# Designing a minibinder against an I36 peptidase inhibitor

The target is a Kibdelosporangium protein of peptidase inhibitor family I36, or possibly one domain of it: MRRTAIKIASTFAVAGAMTAALQAPAAASQLPSGLNFWSGVLTGLSQNYAEVPAGCTQIPFGARSLSNQTPTDILLYQTGDCSGFAWTFPATELRNFNFDGKSFKAA

The starting binder has 83 residues: GSLIYKLYRLKVKDENGKIHSLPLPAESDESVEFKAETLKTIYGLELVSYDELDEEVSEDNPPIFIIRRDKKTGEYKVTYYLQ

The two are predicted to dock like this:
Amino acid sequence: MRRTAIKIASTFAVAGAMTAALQAPAAASQLPSGLNFWSGVLTGLSQNYAEVPAGCTQIPFGARSLSNQTPTDILLYQTGDCSGFAWTFPATELRNFNFDGKSFKAA
Amino acid sequence: GSLIYKLYRLKVKDENGKIHSLPLPAESDESVEFKAETLKTIYGLELVSYDELDEEVSEDNPPIFIIRRDKKTGEYKVTYYLQ
Repeated sequence: MRRTAIKIASTFAVAGAMTAALQAPAAASQLPSGLNFWSGVLTGLSQNYAEVPAGCTQIPFGARSLSNQTPTDILLYQTGDCSGFAWTFPATELRNFNFDGKSFKAA
Repeated sequence: GSLIYKLYRLKVKDENGKIHSLPLPAESDESVEFKAETLKTIYGLELVSYDELDEEVSEDNPPIFIIRRDKKTGEYKVTYYLQ
């Protein structure tokens, strides 16, 4: 059964939610670059990398979502040492996933 | 431990004015608005509206969303898979 109550986003309501957790960066056409990981779905612990580091990098938590705003595709691993099966996450992708990502490197 | 979330449907607007729909697990309306601000600041998707679907989801089997942006055209592609 679906609820039909639609809530319209507003500047004041969104701004109120922001003051709880986020700083307000410049809006509109200026997007930050870099690679972001979160322990939840766009929430929880977070880690940013301005560029994809050389070699294997361990994420300091189990990641469940990411944003790859770098020009480099990455390989994401469930291990902490870039061993085992790798998932490829392309440049420009933002998504969640149903496993813990614990390390990564450039594809 | 699995956590249980409410399932929301978000309508978000991209840089070209096109509206996309995506599923979002969240604990509350406040959590939706926080995550939506992250989508705006990180990816340029502005929340237009949202509604709570009468469903619950676990973190072990969430709906999956995948968003890509073509940096040359600004075109967004949104794909999602429900449970």

The site includes the target's strand from T92 to N96, a loop from V41 to T43, and an N-terminal stretch around K7 and A9. The binder meets these with its first helix and two strands. Every structure and outcome here comes from computer prediction, with no experimental check. Each round tests one mutation on the incumbent, the best design so far.

1. What does I67K do to the binder strand that pairs with the target? The binder's I67 makes a backbone hydrogen bond with target L94. Predicted affinity is much lower. The lysine loses that bond and only grazes target E93, while binder L39 and F65 let go of target L94 and L42, respectively. A charged side chain probably disturbs this hydrophobic neighborhood enough to loosen the pairing.

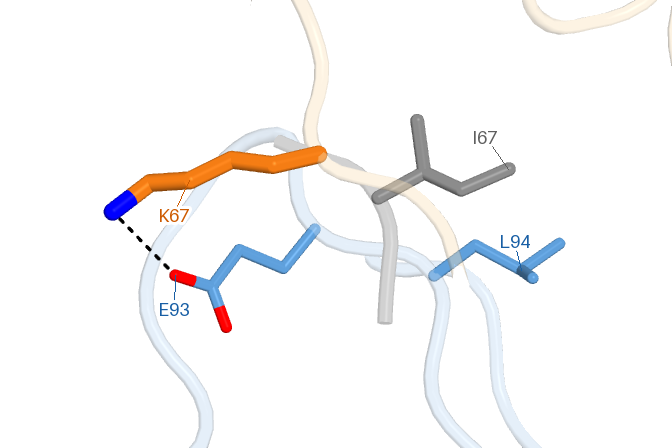
I67K near target E93 and L94, with the old side chain in gray, the new one in orange and target residues in blue. These views use one predicted model apiece and draw its polar contacts as dashes; the text counts only contacts that most of the models share.

2. How does a charge reversal, E59K, play out in a binder loop? E59 hydrogen-bonds to target R64 through its backbone. The predicted effect is positive, and this design becomes the incumbent. Lysine keeps the bond, while binder Y5 gains packing on target V41 and binder N61 bonds to target N98. Charge pairing with an arginine cannot explain the gain, so the benefit may be indirect, through how the loop settles.

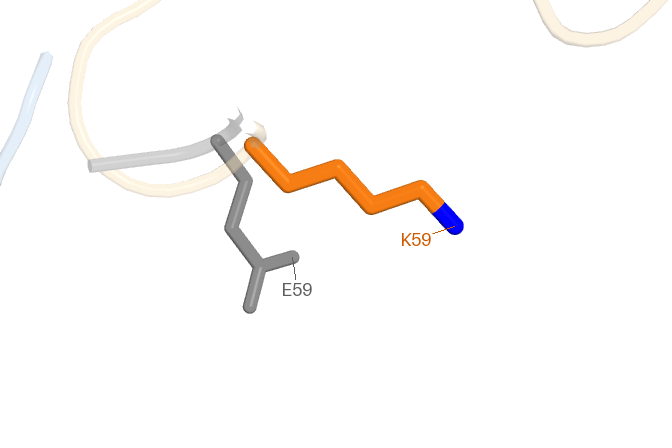
E59K, with no target residue near enough to be drawn.

3. What happens when the binder trades a ring for an amide in F65Q? F65 packs on target V41, L42, L94 and N96, and its backbone bonds to N96. The modelled interaction gets far weaker. Glutamine retains a backbone bond to N96 but none of the packing, which suggests that this patch needs a large nonpolar surface over it.

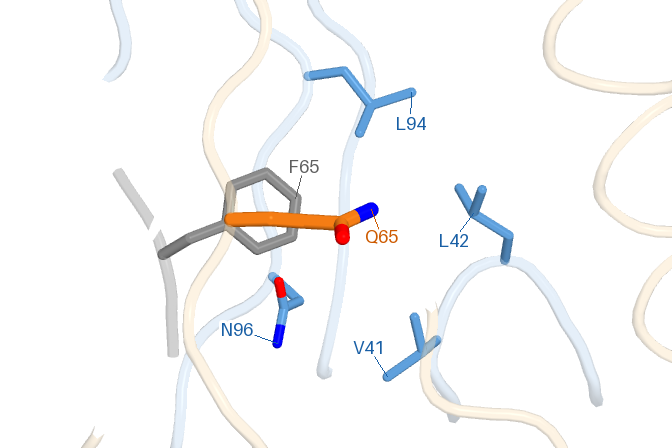
F65Q with target V41, L42, L94 and N96.

4. Does V48L, one carbon larger, make a difference? The binder's V48 pairs with target A9, backbone to backbone. Predicted affinity is about the same, and the incumbent stays. Leucine makes the same bond, as might be expected of a contact that uses no side-chain atoms.

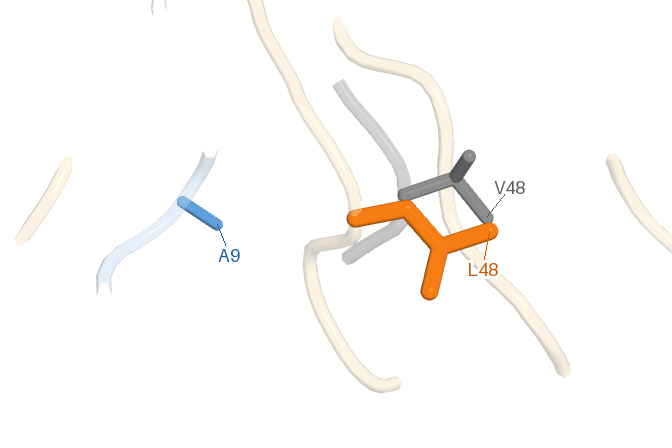
V48L beside target A9.

5. What about an aromatic ring on the binder's helix, with E37F? E37 has no consistent contact with the target. The predicted effect is neutral, so the mutation is not kept. The ring just brushes target F12, probably burying too little surface to matter.

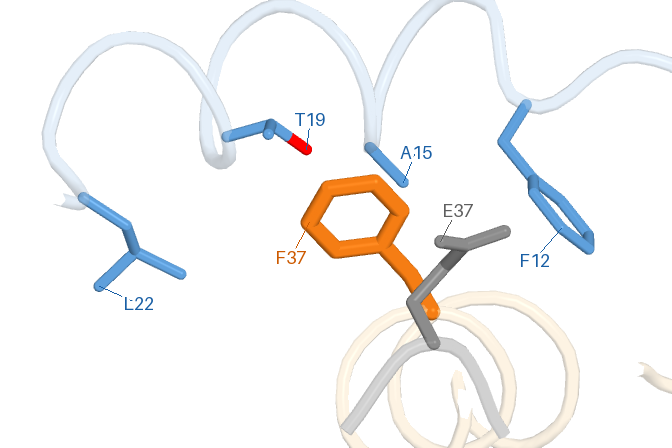
E37F with target F12, A15, T19 and L22.

6. How does the helix respond to F34L? The binder's F34 makes only glancing contact with target L42. The modelled interaction hardly changes, and the incumbent stands. Leucine grazes target T43 instead, and binder K35 and T38 add hydrogen bonds to that target loop. These bring no net gain, and position 34 seems peripheral.

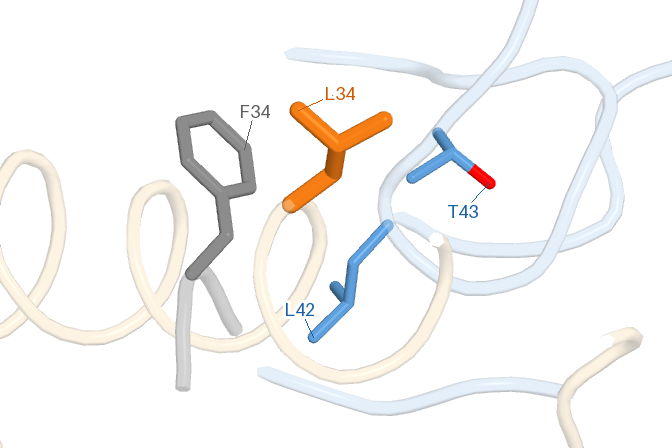
F34L next to target L42 and T43.

7. What follows from removing a hydroxyl in Y5F? In the incumbent, binder Y5 packs on target V41. Predicted affinity is far lower. Phenylalanine still packs on V41, so the contacts do not explain the drop. The hydroxyl may support the binder's own structure or suit a partly exposed position.

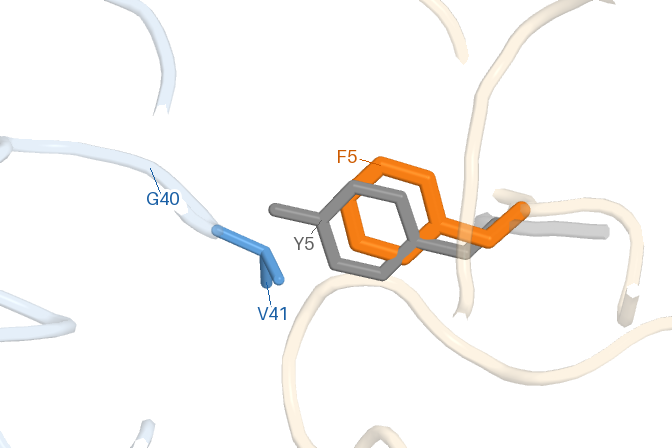
Y5F with target G40 and V41.

8. How does K35Y sit against the same target loop? The binder's K35 packs on target L42 and T43 and hydrogen-bonds to the backbone of V41. The predicted effect is strongly negative. Tyrosine packs on all three but loses the bond. Lysine probably fits because its flexible chain lies along the loop while its amine reaches a backbone carbonyl.

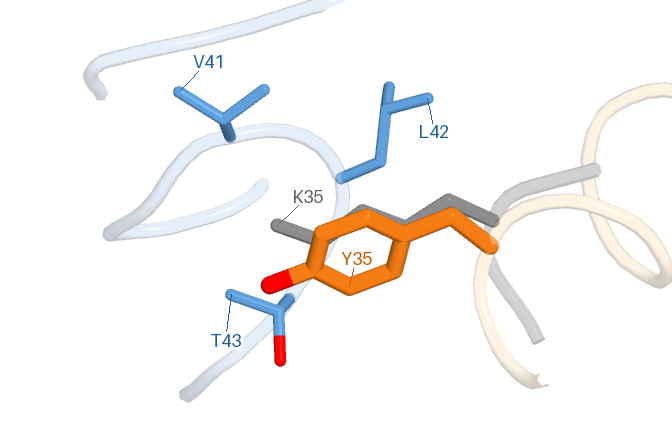
K35Y against target V41, L42 and T43.

9. What comes of putting an acid farther along the helix, with Y43E? The binder's Y43 packs on target Q69 and L94 and bonds to the backbone of T92. The modelled interaction gets stronger, giving a new incumbent that carries both E59K and Y43E. Glutamate gives up the T92 bond, makes one to Q69 and still packs on L94, while binder I42 gains contact with target S67. Its carboxylate likely suits the glutamine's amide, and its smaller size may let the helix settle closer.

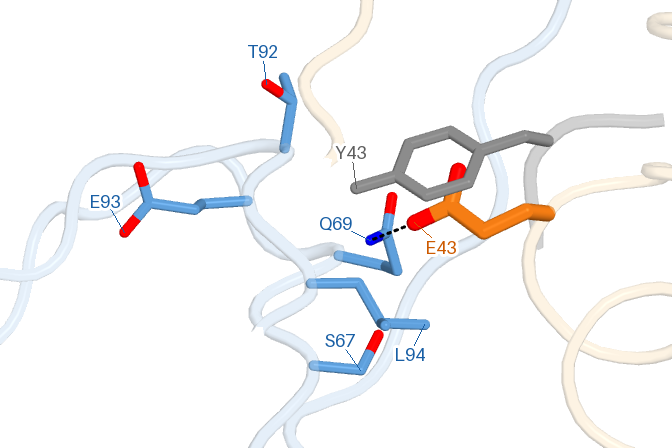
Y43E among target S67, Q69, T92, E93 and L94.

10. Does the hydroxyl matter in Y50F? The binder's Y50 packs on target K7 and pairs with its backbone. Predicted affinity is lower. Phenylalanine preserves both contacts, though binder I42 loses target S67 and binder E33 gains a bond to target S10. A small shift in the binding pose is possible, but the local contacts offer no clear cause.

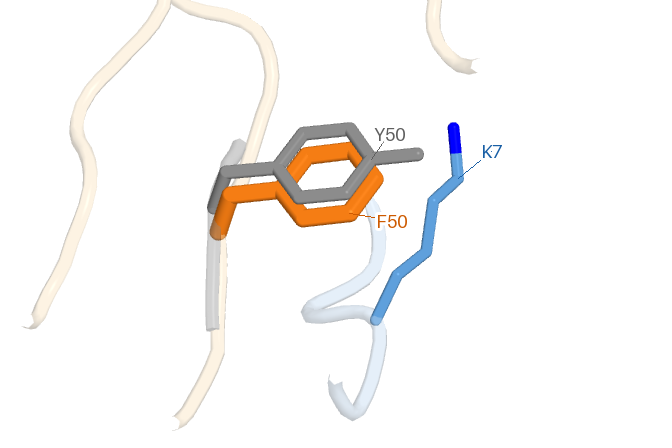
Y50F alongside target K7.

11. What changes when R68M removes a charge from the binder? R68 packs on target E93 and forms a salt bridge with it. The predicted effect is large and negative. Methionine keeps the packing but cannot make the salt bridge, so the charge pair is probably what matters most here.

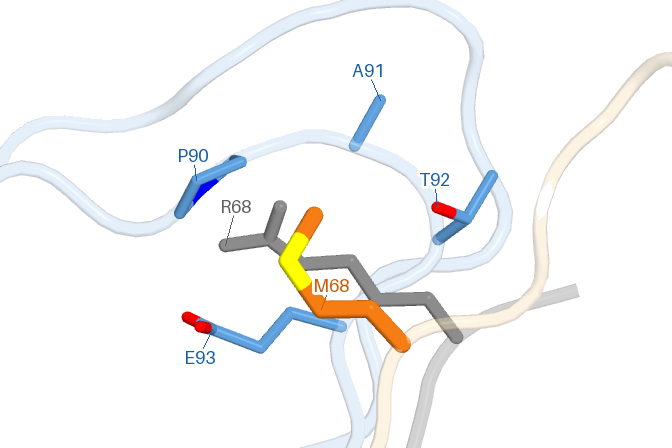
R68M with target P90, A91, T92 and E93.

12. How does the binder's loop take the more flexible P62A? The backbone of P62 hydrogen-bonds to target N98. Predicted affinity holds about level, and the incumbent remains. Alanine keeps that bond. Binder N61 loses its own bond to N98, while binder D60 forms a salt bridge with target R64 and binder K59 moves near that like charge. The gains and losses may cancel.

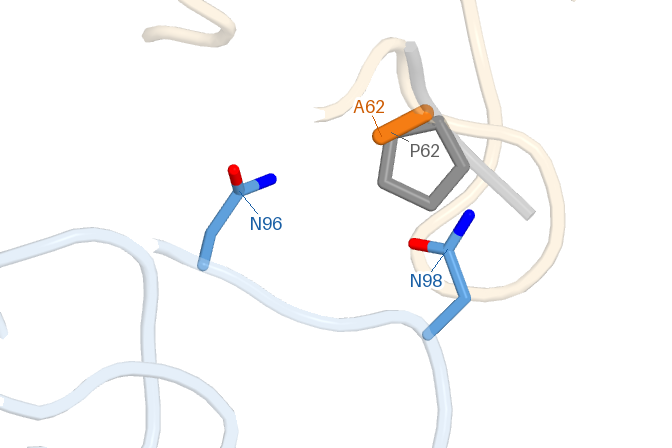
P62A near target N96 and N98.

13. What does the shorter side chain of I64V do? The binder's I64 packs on target N96, F97 and N98. The modelled interaction is essentially unchanged, and the mutation is set aside. Valine touches these residues and target R95 only lightly, and the backbone of binder D60 gains a bond to target R64. Close packing here appears dispensable, or else the new bond compensates.

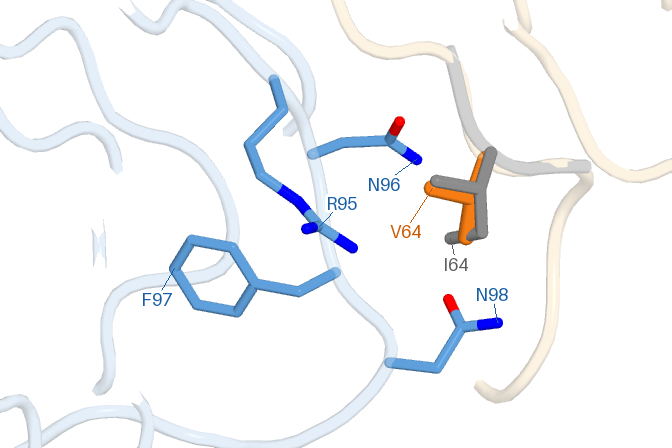
I64V with target R95, N96, F97 and N98.

14. How does another nonpolar residue fare at binder position 65, in F65M? In this incumbent, F65 packs on target V41, L42, L94, R95 and N96, with a backbone bond to N96. Predicted affinity is lower. Methionine bonds to N96 through its backbone but, like glutamine, loses the packing. Hydrophobicity alone seems insufficient, and the broad, rigid ring is probably what spans the patch.

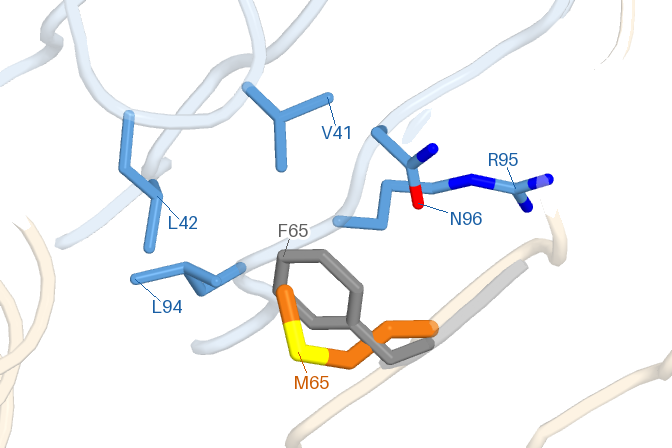
F65M with target V41, L42, L94, R95 and N96.

15. Does it matter which basic residue the binder uses, as in K71R? K71 packs on target T92. The predicted effect is negligible, so lysine stays. Arginine keeps the packing and adds a bond to the backbone of target T70, which may gain little at an edge where water competes for it.

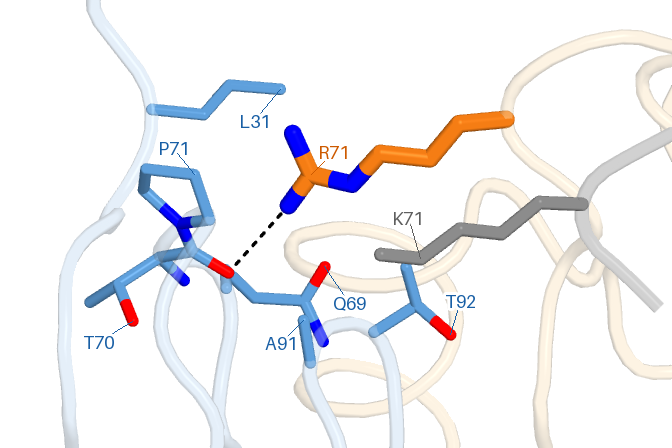
K71R with target L31, Q69, T70, P71, A91 and T92.

16. What happens between two target leucines with L39Y? The binder's L39 packs on target L42 and L94. The modelled interaction gets weaker. Tyrosine touches the same pair, so no lost contact accounts for this. Its bulk or polar hydroxyl may be awkward in a space that leucine already fills.

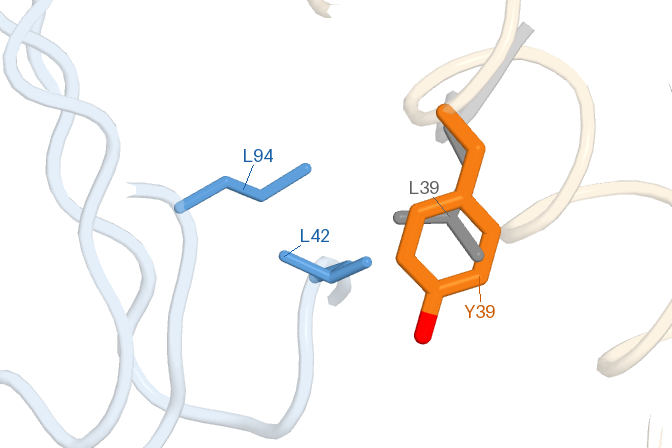
L39Y against target L42 and L94.

17. How does N61K affect the binder's loop? N61 hydrogen-bonds to target N98. Predicted affinity is much lower. Lysine finds no stable partner, and although binder Q83 picks up N98, binder Y5, P25 and K35 all lose their packing on target V41. Since P62A shed the N61 bond without harm, this wider disruption is the likelier cause.

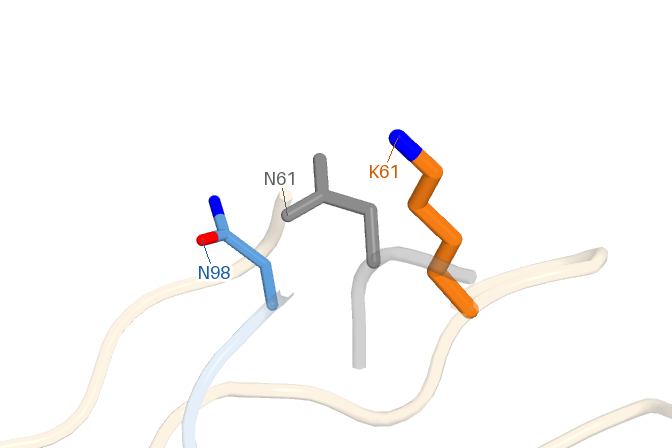
N61K near target N98.

The best design is the incumbent from round 9, which carries E59K and Y43E. Its predicted affinity is far higher than that of the starting binder, and its interface is modelled with confidence.

Its sequence is: GSLIYKLYRLKVKDENGKIHSLPLPAESDESVEFKAETLKTIEGLELVSYDELDEEVSKDNPPIFIIRRDKKTGEYKVTYYLQ

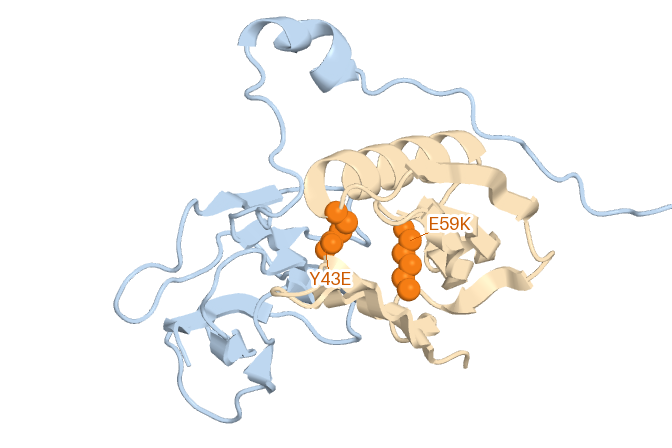
The final complex, with the target in pale blue, the binder in pale orange and the side chains that differ from the start as orange spheres.

For this target, the predictions favor a binder strand paired with the T92 to N96 strand, beside a nonpolar cover for the target's V41, L42 and L94. On the binder, that means the ring of F65, the compact aliphatic side chain of L39 and an uncharged I67. Around this core they favor specific polar partners: binder R68 for target E93, binder K35 for the backbone of target V41, and binder E43 for target Q69. They also prefer binder K59, N61, Y5 and Y50, for less evident reasons.

The substitutions tried at binder positions 34, 37, 48, 62, 64 and 71 make little predicted difference, even when they add hydrogen bonds. The changes to avoid are lysine at binder 61 or 67, tyrosine at 35 or 39, and loss of the ring at 65, the charge at 68 or the hydroxyls at 5 and 50.